Researcher: This site on the quinol monooxygenase YgiN, from Nocardioidaceae, mixes nonpolar side chains with lysines and acidic residues across helices, loops and a strand. A binder has to cover that surface while making up for the water it strips from polar groups. Which side chains suit it?

The target sequence is: MINVTAAITVKPGQGPALEAAFAAARPDTLQEPGCLRYDLQRVRRSDDRYLVLETWASPAALKEHGSTERFADFGKALSEIVAGAPDVTVYEPVGEQVALG

The starting minibinder, 73 residues long, is: SEEEIKKELEEFIEKGKKIYEKRGKDESNLTVELILKDGKKYILPKDMLFFANKAKAIYGNELDLKIKIKPKN

Backbone model:
């Protein structure tokens, strides 16, 4: 099991576009083999800073996700609205984890 | 090994390029560089920015990958 955070800053006024694009991609992404979490967060009191929270059952599941046509469509749309490269970090769990509902 | 992980990265990039080519031409005047610690670079269209980030997430610790956005030559 691995966790991923992607910190995204969008161009001025593009928050709703990011939120809509993520919402459109989320249901089918959650059905991908090994997807355990795929959630969007907005930084409190921010109009343009977001965090994507992902959990994948294995590195292989994350690799397959990155090669989907759905991810390509999502990524192409977002590349036009972001202010710069997302800041992506991959985590291994340390100790026991709470099950996500 | 590091050499095997580089091979996996190259295969991942080639698969991604095929998918993105089928989905339309990138019109941006910017490119994305995926850069290894030894200075080797993979040049990608701007619309593959999130794909490059996924590659960094998958292979970044082993290969010390960096991403830069640059004007097209």

Modeller: The structures and outcomes here all come from computational prediction, with nothing measured in a lab. In the starting model, the binder's first helix lies along the target from Lys63 to Lys76. Its second helix meets target residues including Leu62, Phe71, Leu78, Pro86 and Val88. Each candidate adds a mutation to the best design so far, the incumbent, and is compared with it.

Researcher: What does Y59F do in the binder's second helix?

Modeller: It is computed to be neutral. Binder Tyr59 only grazes the target's Lys63, and phenylalanine does the same. The mutation removes just a hydroxyl, which appears to contribute little here. The starting design remains the incumbent.

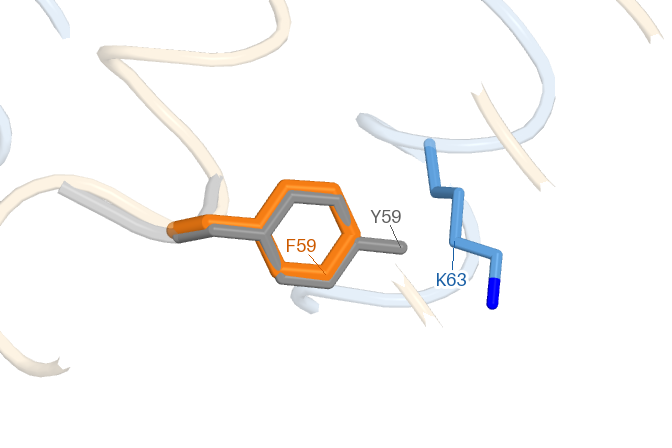
Y59F is shown beside target Lys63, with the old side chain in gray, the new one in orange and the target in blue. Only one of the repeated predictions is pictured each time, with dashes for its possible hydrogen bonds; the description keeps to bonds found in a majority of the models.

Researcher: And K54L, in the same helix?

Modeller: The modelled interface improves, and this candidate becomes the incumbent. Binder Lys54 forms a salt bridge with the target's Glu54 and rests against its Leu62, His65 and Phe71. Leucine gives up the bridge and His65 but keeps Leu62 and Phe71. Elsewhere, binder Glu8 gains a salt bridge to target Lys63, binder Phe51 meets target Phe71, and binder Ala57 meets target Val88.

A likely reading is that these nonpolar neighbors suit leucine better than lysine. Partly burying a charged amine costs it hydration, and a salt bridge does not always repay that cost.

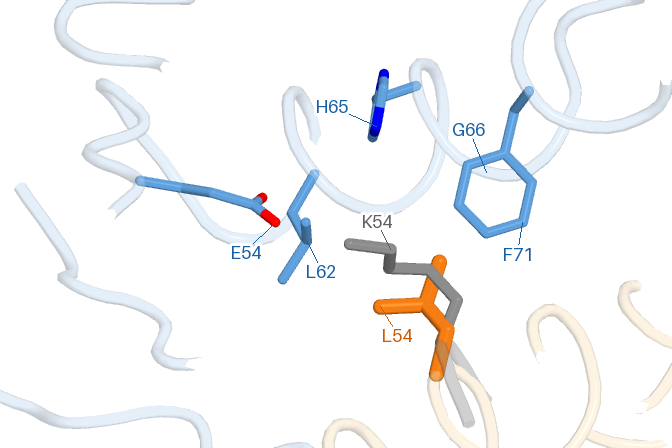
K54L is shown with target Glu54, Leu62, His65, Gly66 and Phe71.

Researcher: With Leu54 in place, how does A57W fare, a turn further along?

Modeller: It is computed to be strongly unfavorable and is dropped. Binder Ala57 sits against target Val88, whereas tryptophan contacts the target's Ile2, Pro59, Leu62 and Val90. Binder Leu54 picks up target Gly66, but the binder's Glu8, Lys15 and Phe51 lose their respective contacts with target Lys63, Ser67 and Phe71. Those losses span both binder helices, suggesting that making room for the bulky indole shifts how the whole binder sits.

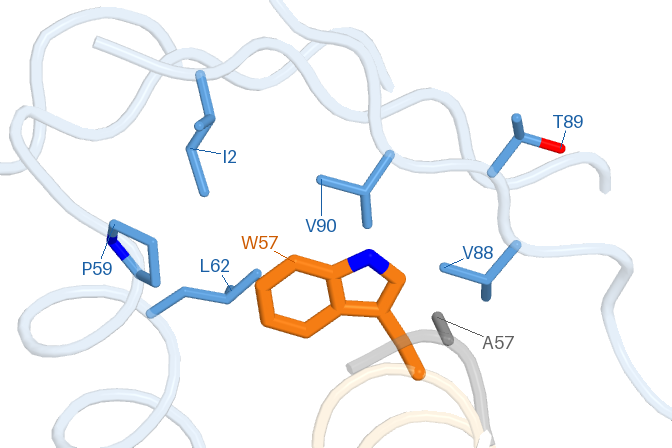
A57W is shown among target Ile2, Pro59, Leu62, Val88, Thr89 and Val90.

Researcher: What happens when Y59F is made on the Leu54 incumbent?

Modeller: The modelled interface is about as good as before. In this background binder Tyr59 lies against target Lys63, while phenylalanine only brushes it. Loosening that contact seems to cost little, and Tyr59 stays.

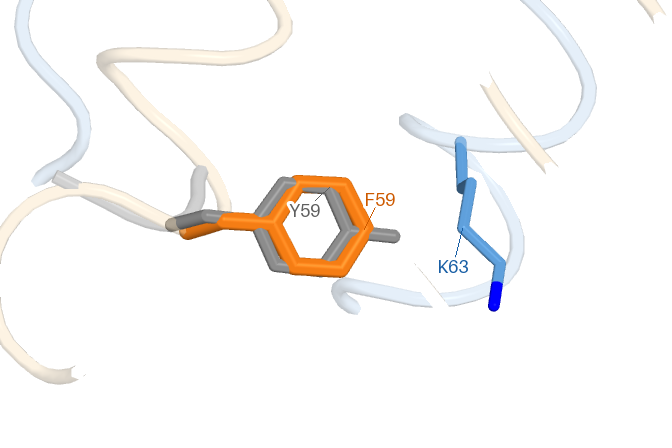
Y59F is shown next to target Lys63.

Researcher: What about I69S, in the binder's third strand?

Modeller: That mutation is computed to be neutral, so the incumbent stands. Binder Ile69 has only a glancing contact with target Ala85, and serine has no lasting contact with the target. The backbone hydrogen bond from binder Gly24 to target Lys76 also disappears. Position 69 looks peripheral to the interface.

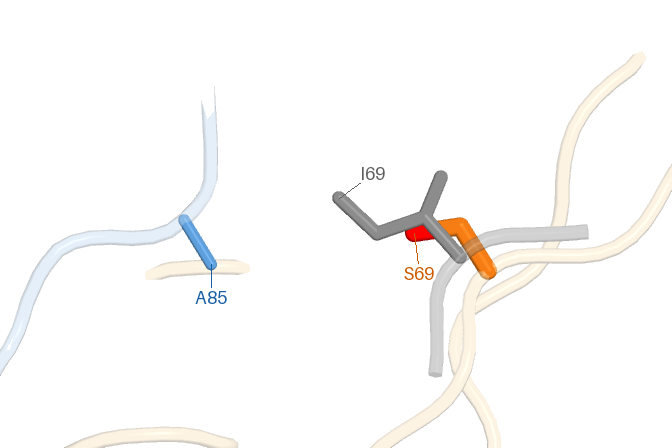
I69S is shown near target Ala85.

Researcher: How does E8Y fare in the first helix?

Modeller: The modelled interface holds level, and Glu8 is retained. Its salt bridge with target Lys63 goes, tyrosine finds no steady partner, and binder Arg23 stops packing against target Asp73. Salt bridges exposed to water often add little net stability, which may be the case for Glu8.

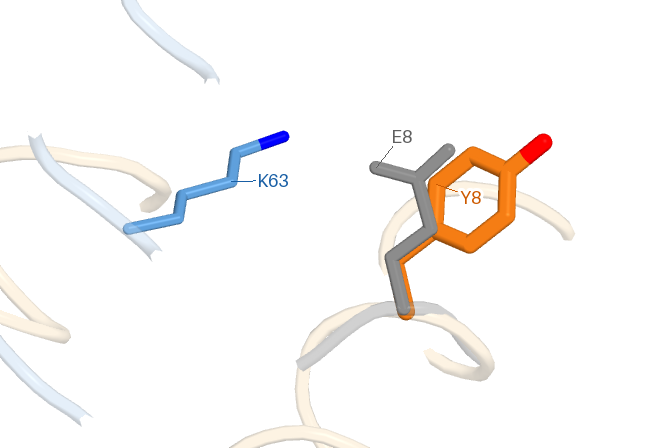
E8Y is shown with target Lys63.

Researcher: And F51L, in the second helix?

Modeller: It is computed to make little difference and is not kept. Both phenylalanine and leucine at binder position 51 lean on the target's Phe71, so this contact apparently does not need an aromatic ring on the binder's side.

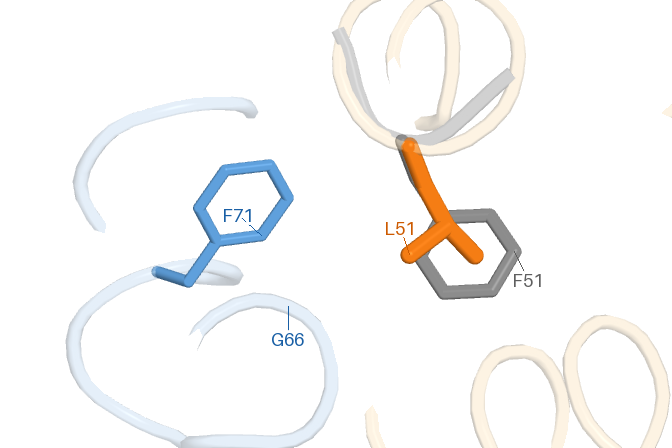
F51L is shown with target Gly66 and Phe71.

Researcher: What does Y59Q do?

Modeller: The modelled interface neither improves nor deteriorates. Binder Tyr59 rests on target Lys63, while glutamine makes no persistent target contact, and binder Glu8 loses its bridge to that lysine too. Even the ring at position 59 seems dispensable, although removing it brings no gain and the incumbent stays.

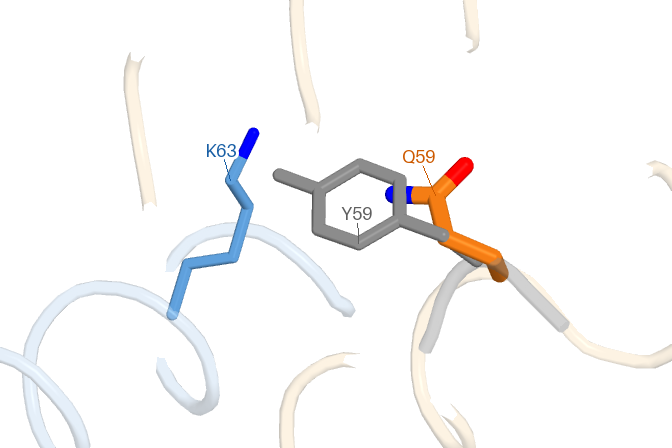
Y59Q is shown beside target Lys63.

Researcher: How does E8V compare with the incumbent?

Modeller: It is computed to be neutral and is set aside. Valine cannot form the glutamate's salt bridge and only skims target Lys63. The binder's Ile58 and Tyr59 also come away from that lysine, and binder Arg23 loses its packing against target Asp73. That so much can loosen around Lys63 suggests it carries little of the interface.

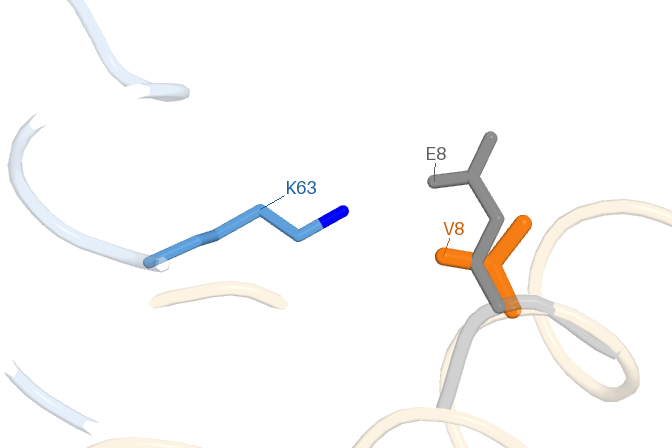
E8V is shown near target Lys63.

Researcher: What comes of A57G?

Modeller: The modelled interface fares about the same, and Ala57 remains. Its methyl group sits against target Val88, whereas glycine makes only faint contact with target Val88 and Val90. Set beside the tryptophan result, this suggests that staying small matters more here than the packing the methyl provides.

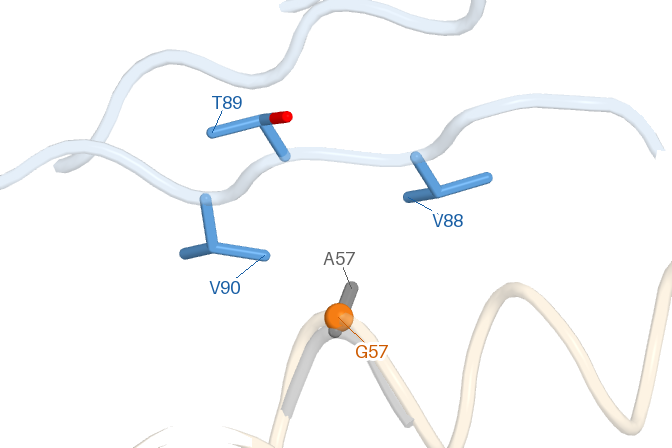
A57G is shown with target Val88, Thr89 and Val90.

Researcher: What about R23Y, in the first helix?

Modeller: This candidate is computed to be neutral and is not carried forward. Binder Arg23 forms salt bridges with target Glu69 and Asp73, and lies against both and Lys76. Tyrosine instead rests on the target's Ala72, Asp73 and Lys76, with a hydrogen bond to Asp73. Binder Lys22 takes up a bridge to Glu69, while Lys76 loses its packing with binder Tyr20 and its hydrogen bond with the backbone of binder Gly24. The gains and losses plausibly cancel.

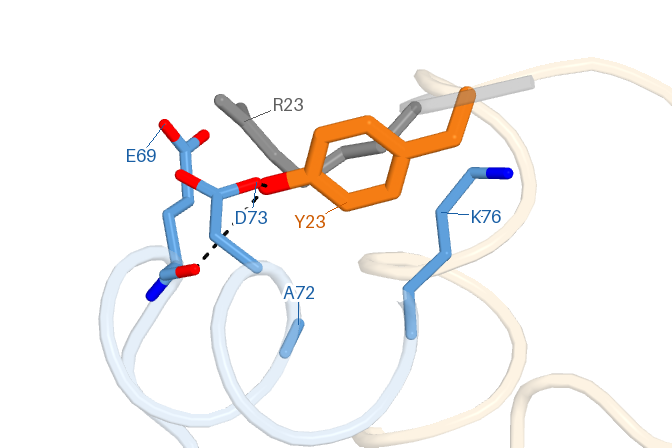
R23Y is shown with target Glu69, Ala72, Asp73 and Lys76.

Researcher: And E8Q?

Modeller: The modelled interface holds steady, leaving the incumbent in place. Glutamine has nearly the shape of glutamate without its charge, and a hydrogen bond to target Lys63 replaces the salt bridge. Together with tyrosine and valine, it implies that binder position 8 has no particular need for a charge.

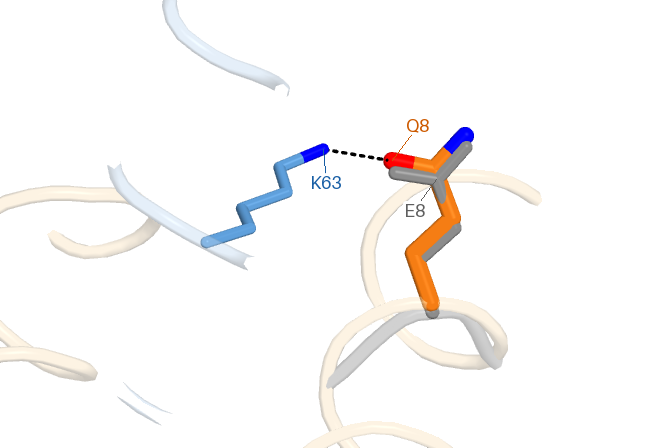
E8Q is shown next to target Lys63.

Researcher: How does F50L fare in the second helix?

Modeller: It is computed to be favorable, so the incumbent now carries both Leu50 and Leu54. Binder Phe50 contacts the target's Ile8, Gly75, Leu78, Val82 and Pro86. Leucine keeps Gly75, Leu78 and Pro86, and exchanges Ile8 and Val82 for target Phe71 and Phe74. Binder Arg23 also loses its packing against target Asp73.

Both side chains are nonpolar, so the difference is probably one of shape. The smaller, branched leucine may settle against this target helix more comfortably than a flat, rigid ring does.

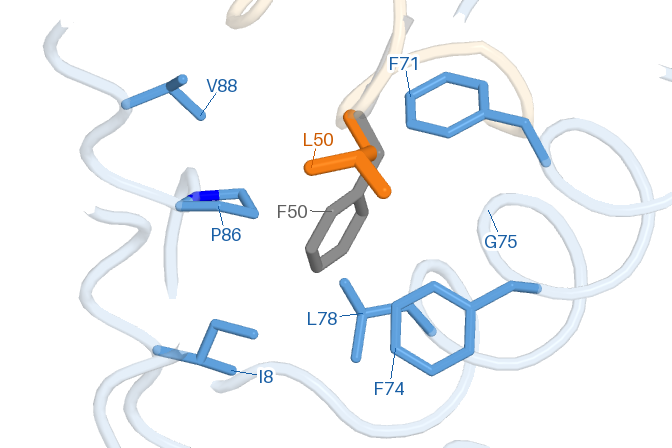
F50L is shown among target Ile8, Phe71, Phe74, Gly75, Leu78, Pro86 and Val88.

Researcher: On that incumbent, what does I58V do?

Modeller: The modelled interface shows no real gain or loss, and Ile58 stays. This residue of the binder's second helix touches target Leu62 and Lys63. Valine, a carbon smaller, reaches only Lys63, so contact with Leu62 from this position appears optional.

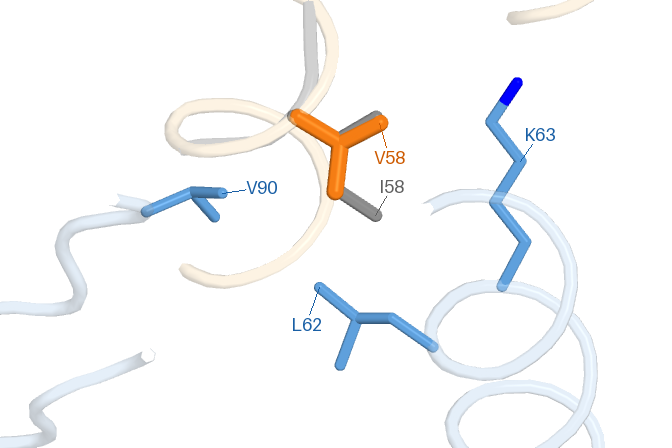
I58V is shown with target Leu62, Lys63 and Val90.

Researcher: What happens with L54S?

Modeller: The modelled interface deteriorates, and Leu54 is kept. Leucine contacts target Leu62 and Phe71, while serine keeps only Phe71. Binder Phe51 also parts from Phe71, and the binder's Glu8 and Tyr59 lose target Lys63. Binder Asn53 gains a hydrogen bond to the backbone of target Pro86 and binder Arg23 regains packing on target Asp73, but binder Asp26 comes close to the like charge of target Glu80.

Since leucine outdoes both the long, charged lysine and the small, polar serine, the inference is that this position needs nonpolar bulk as well as freedom from charge.

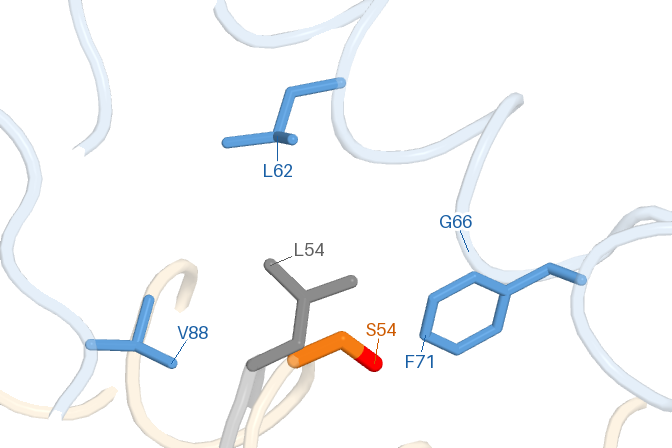
L54S is shown with target Leu62, Gly66, Phe71 and Val88.

Researcher: What about R23K?

Modeller: It is computed to be neutral, and Arg23 remains. Lysine preserves the salt bridges to target Glu69 and Asp73 and the packing on Glu69 and Lys76, while adding packing on target Ala72 and Asp73. Either positive side chain seems to suit this acidic patch, though the tyrosine candidate shows that an uncharged one can also be accommodated.

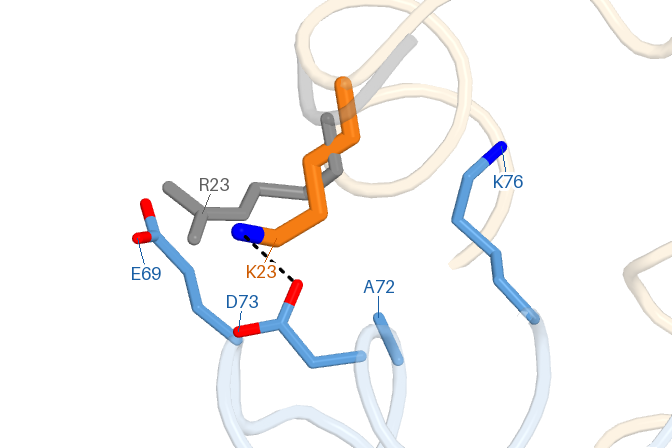
R23K is shown beside target Glu69, Ala72, Asp73 and Lys76.

Researcher: How does F12V fare in the first helix?

Modeller: The modelled interface comes out about even, so Phe12 stays. Its ring lies on target Lys63 and Gly66, whereas valine has no stable target contact. Binder Lys15 loses a salt bridge to target Glu64 and binder Ile19 leaves target Ser67, while binder Arg23 gains packing on target Asp73. The contacts do not explain why these losses cost so little.

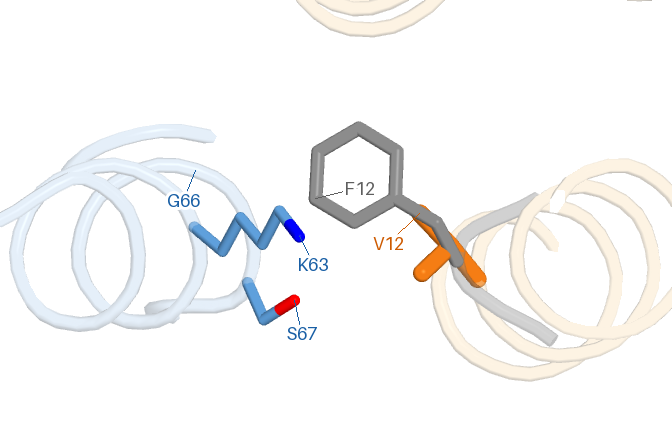
F12V is shown with target Lys63, Gly66 and Ser67.

Researcher: And F51L, now that its neighbor is Leu50?

Modeller: Again it is computed to be neutral and is not adopted. Leucine maintains the contact that binder Phe51 makes with target Phe71. The same substitution is favorable at position 50, which suggests that its value depends on the local shape of the target.

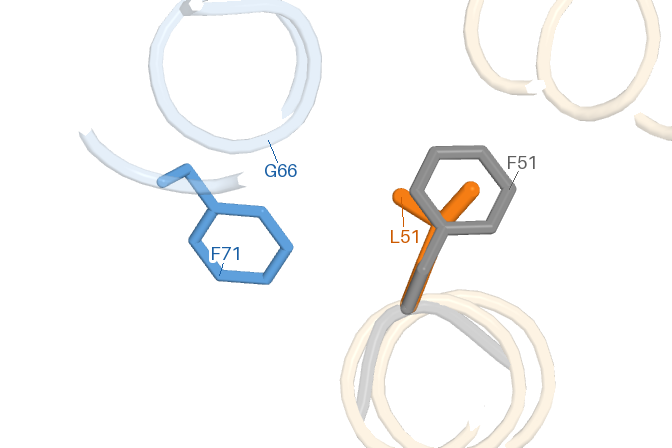
F51L is shown beside target Gly66 and Phe71.

Researcher: What does A57Q do?

Modeller: It is computed to be unfavorable, and Ala57 stays. In this incumbent, the alanine rests on target Val88 and Thr89. Glutamine keeps both, reaches target Val90 and hydrogen bonds to its backbone, while binder Tyr59 gains a hydrogen bond to target Lys63. However, the binder's Glu8 and Lys15 lose their salt bridges to target Lys63 and Glu64, and binder Ile58 leaves target Leu62.

Other candidates shed those contacts without harm, so the losses may be signs of a shifted fit more than causes. As with tryptophan, a larger residue here seems to gain local contacts at the expense of the overall seating.

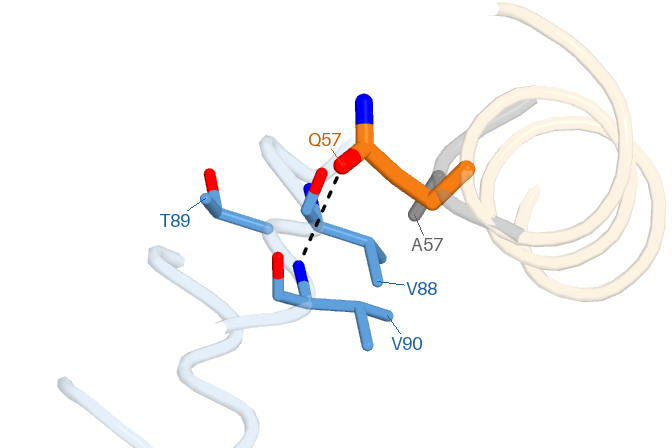
A57Q is shown with target Val88, Thr89 and Val90.

Researcher: Which design is best overall?

Modeller: It is the one carrying K54L and F50L. Its modelled interface improves greatly over the start and is predicted with confidence, although whether it really binds is unknown.

Its sequence is: SEEEIKKELEEFIEKGKKIYEKRGKDESNLTVELILKDGKKYILPKDMLLFANLAKAIYGNELDLKIKIKPKN

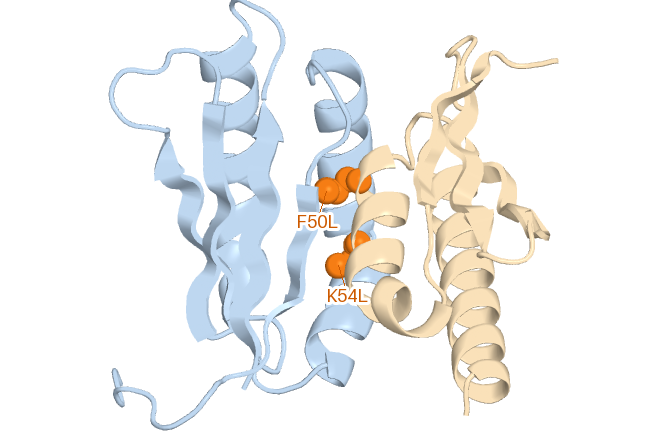
The whole final complex is shown with the target in pale blue, the binder in pale orange and the changed side chains, Leu50 and Leu54, as orange spheres.

Researcher: So what does this target want from a binder?

Modeller: The predictions favor a closely fitting nonpolar face on the binder's second helix. Leucine is the best of the residues tried at position 54, against target Leu62 and Phe71, and at position 50, against target Phe71, Phe74, Gly75, Leu78 and Pro86. At binder position 57, facing the target strand at Val88, they favor a small residue such as alanine or glycine.

Other binder positions are more tolerant. Position 51 accepts phenylalanine or leucine, 58 isoleucine or valine, and 23 arginine, lysine or tyrosine, each able to make a polar contact with target Asp73. The mutations tried at 8, 12, 59 and 69 matter little individually, though they are untested in combination.

The predictions argue against lysine or serine at position 54, phenylalanine at 50, and larger residues such as glutamine or tryptophan at 57, even when these offer an extra salt bridge, hydrogen bond or packing contact.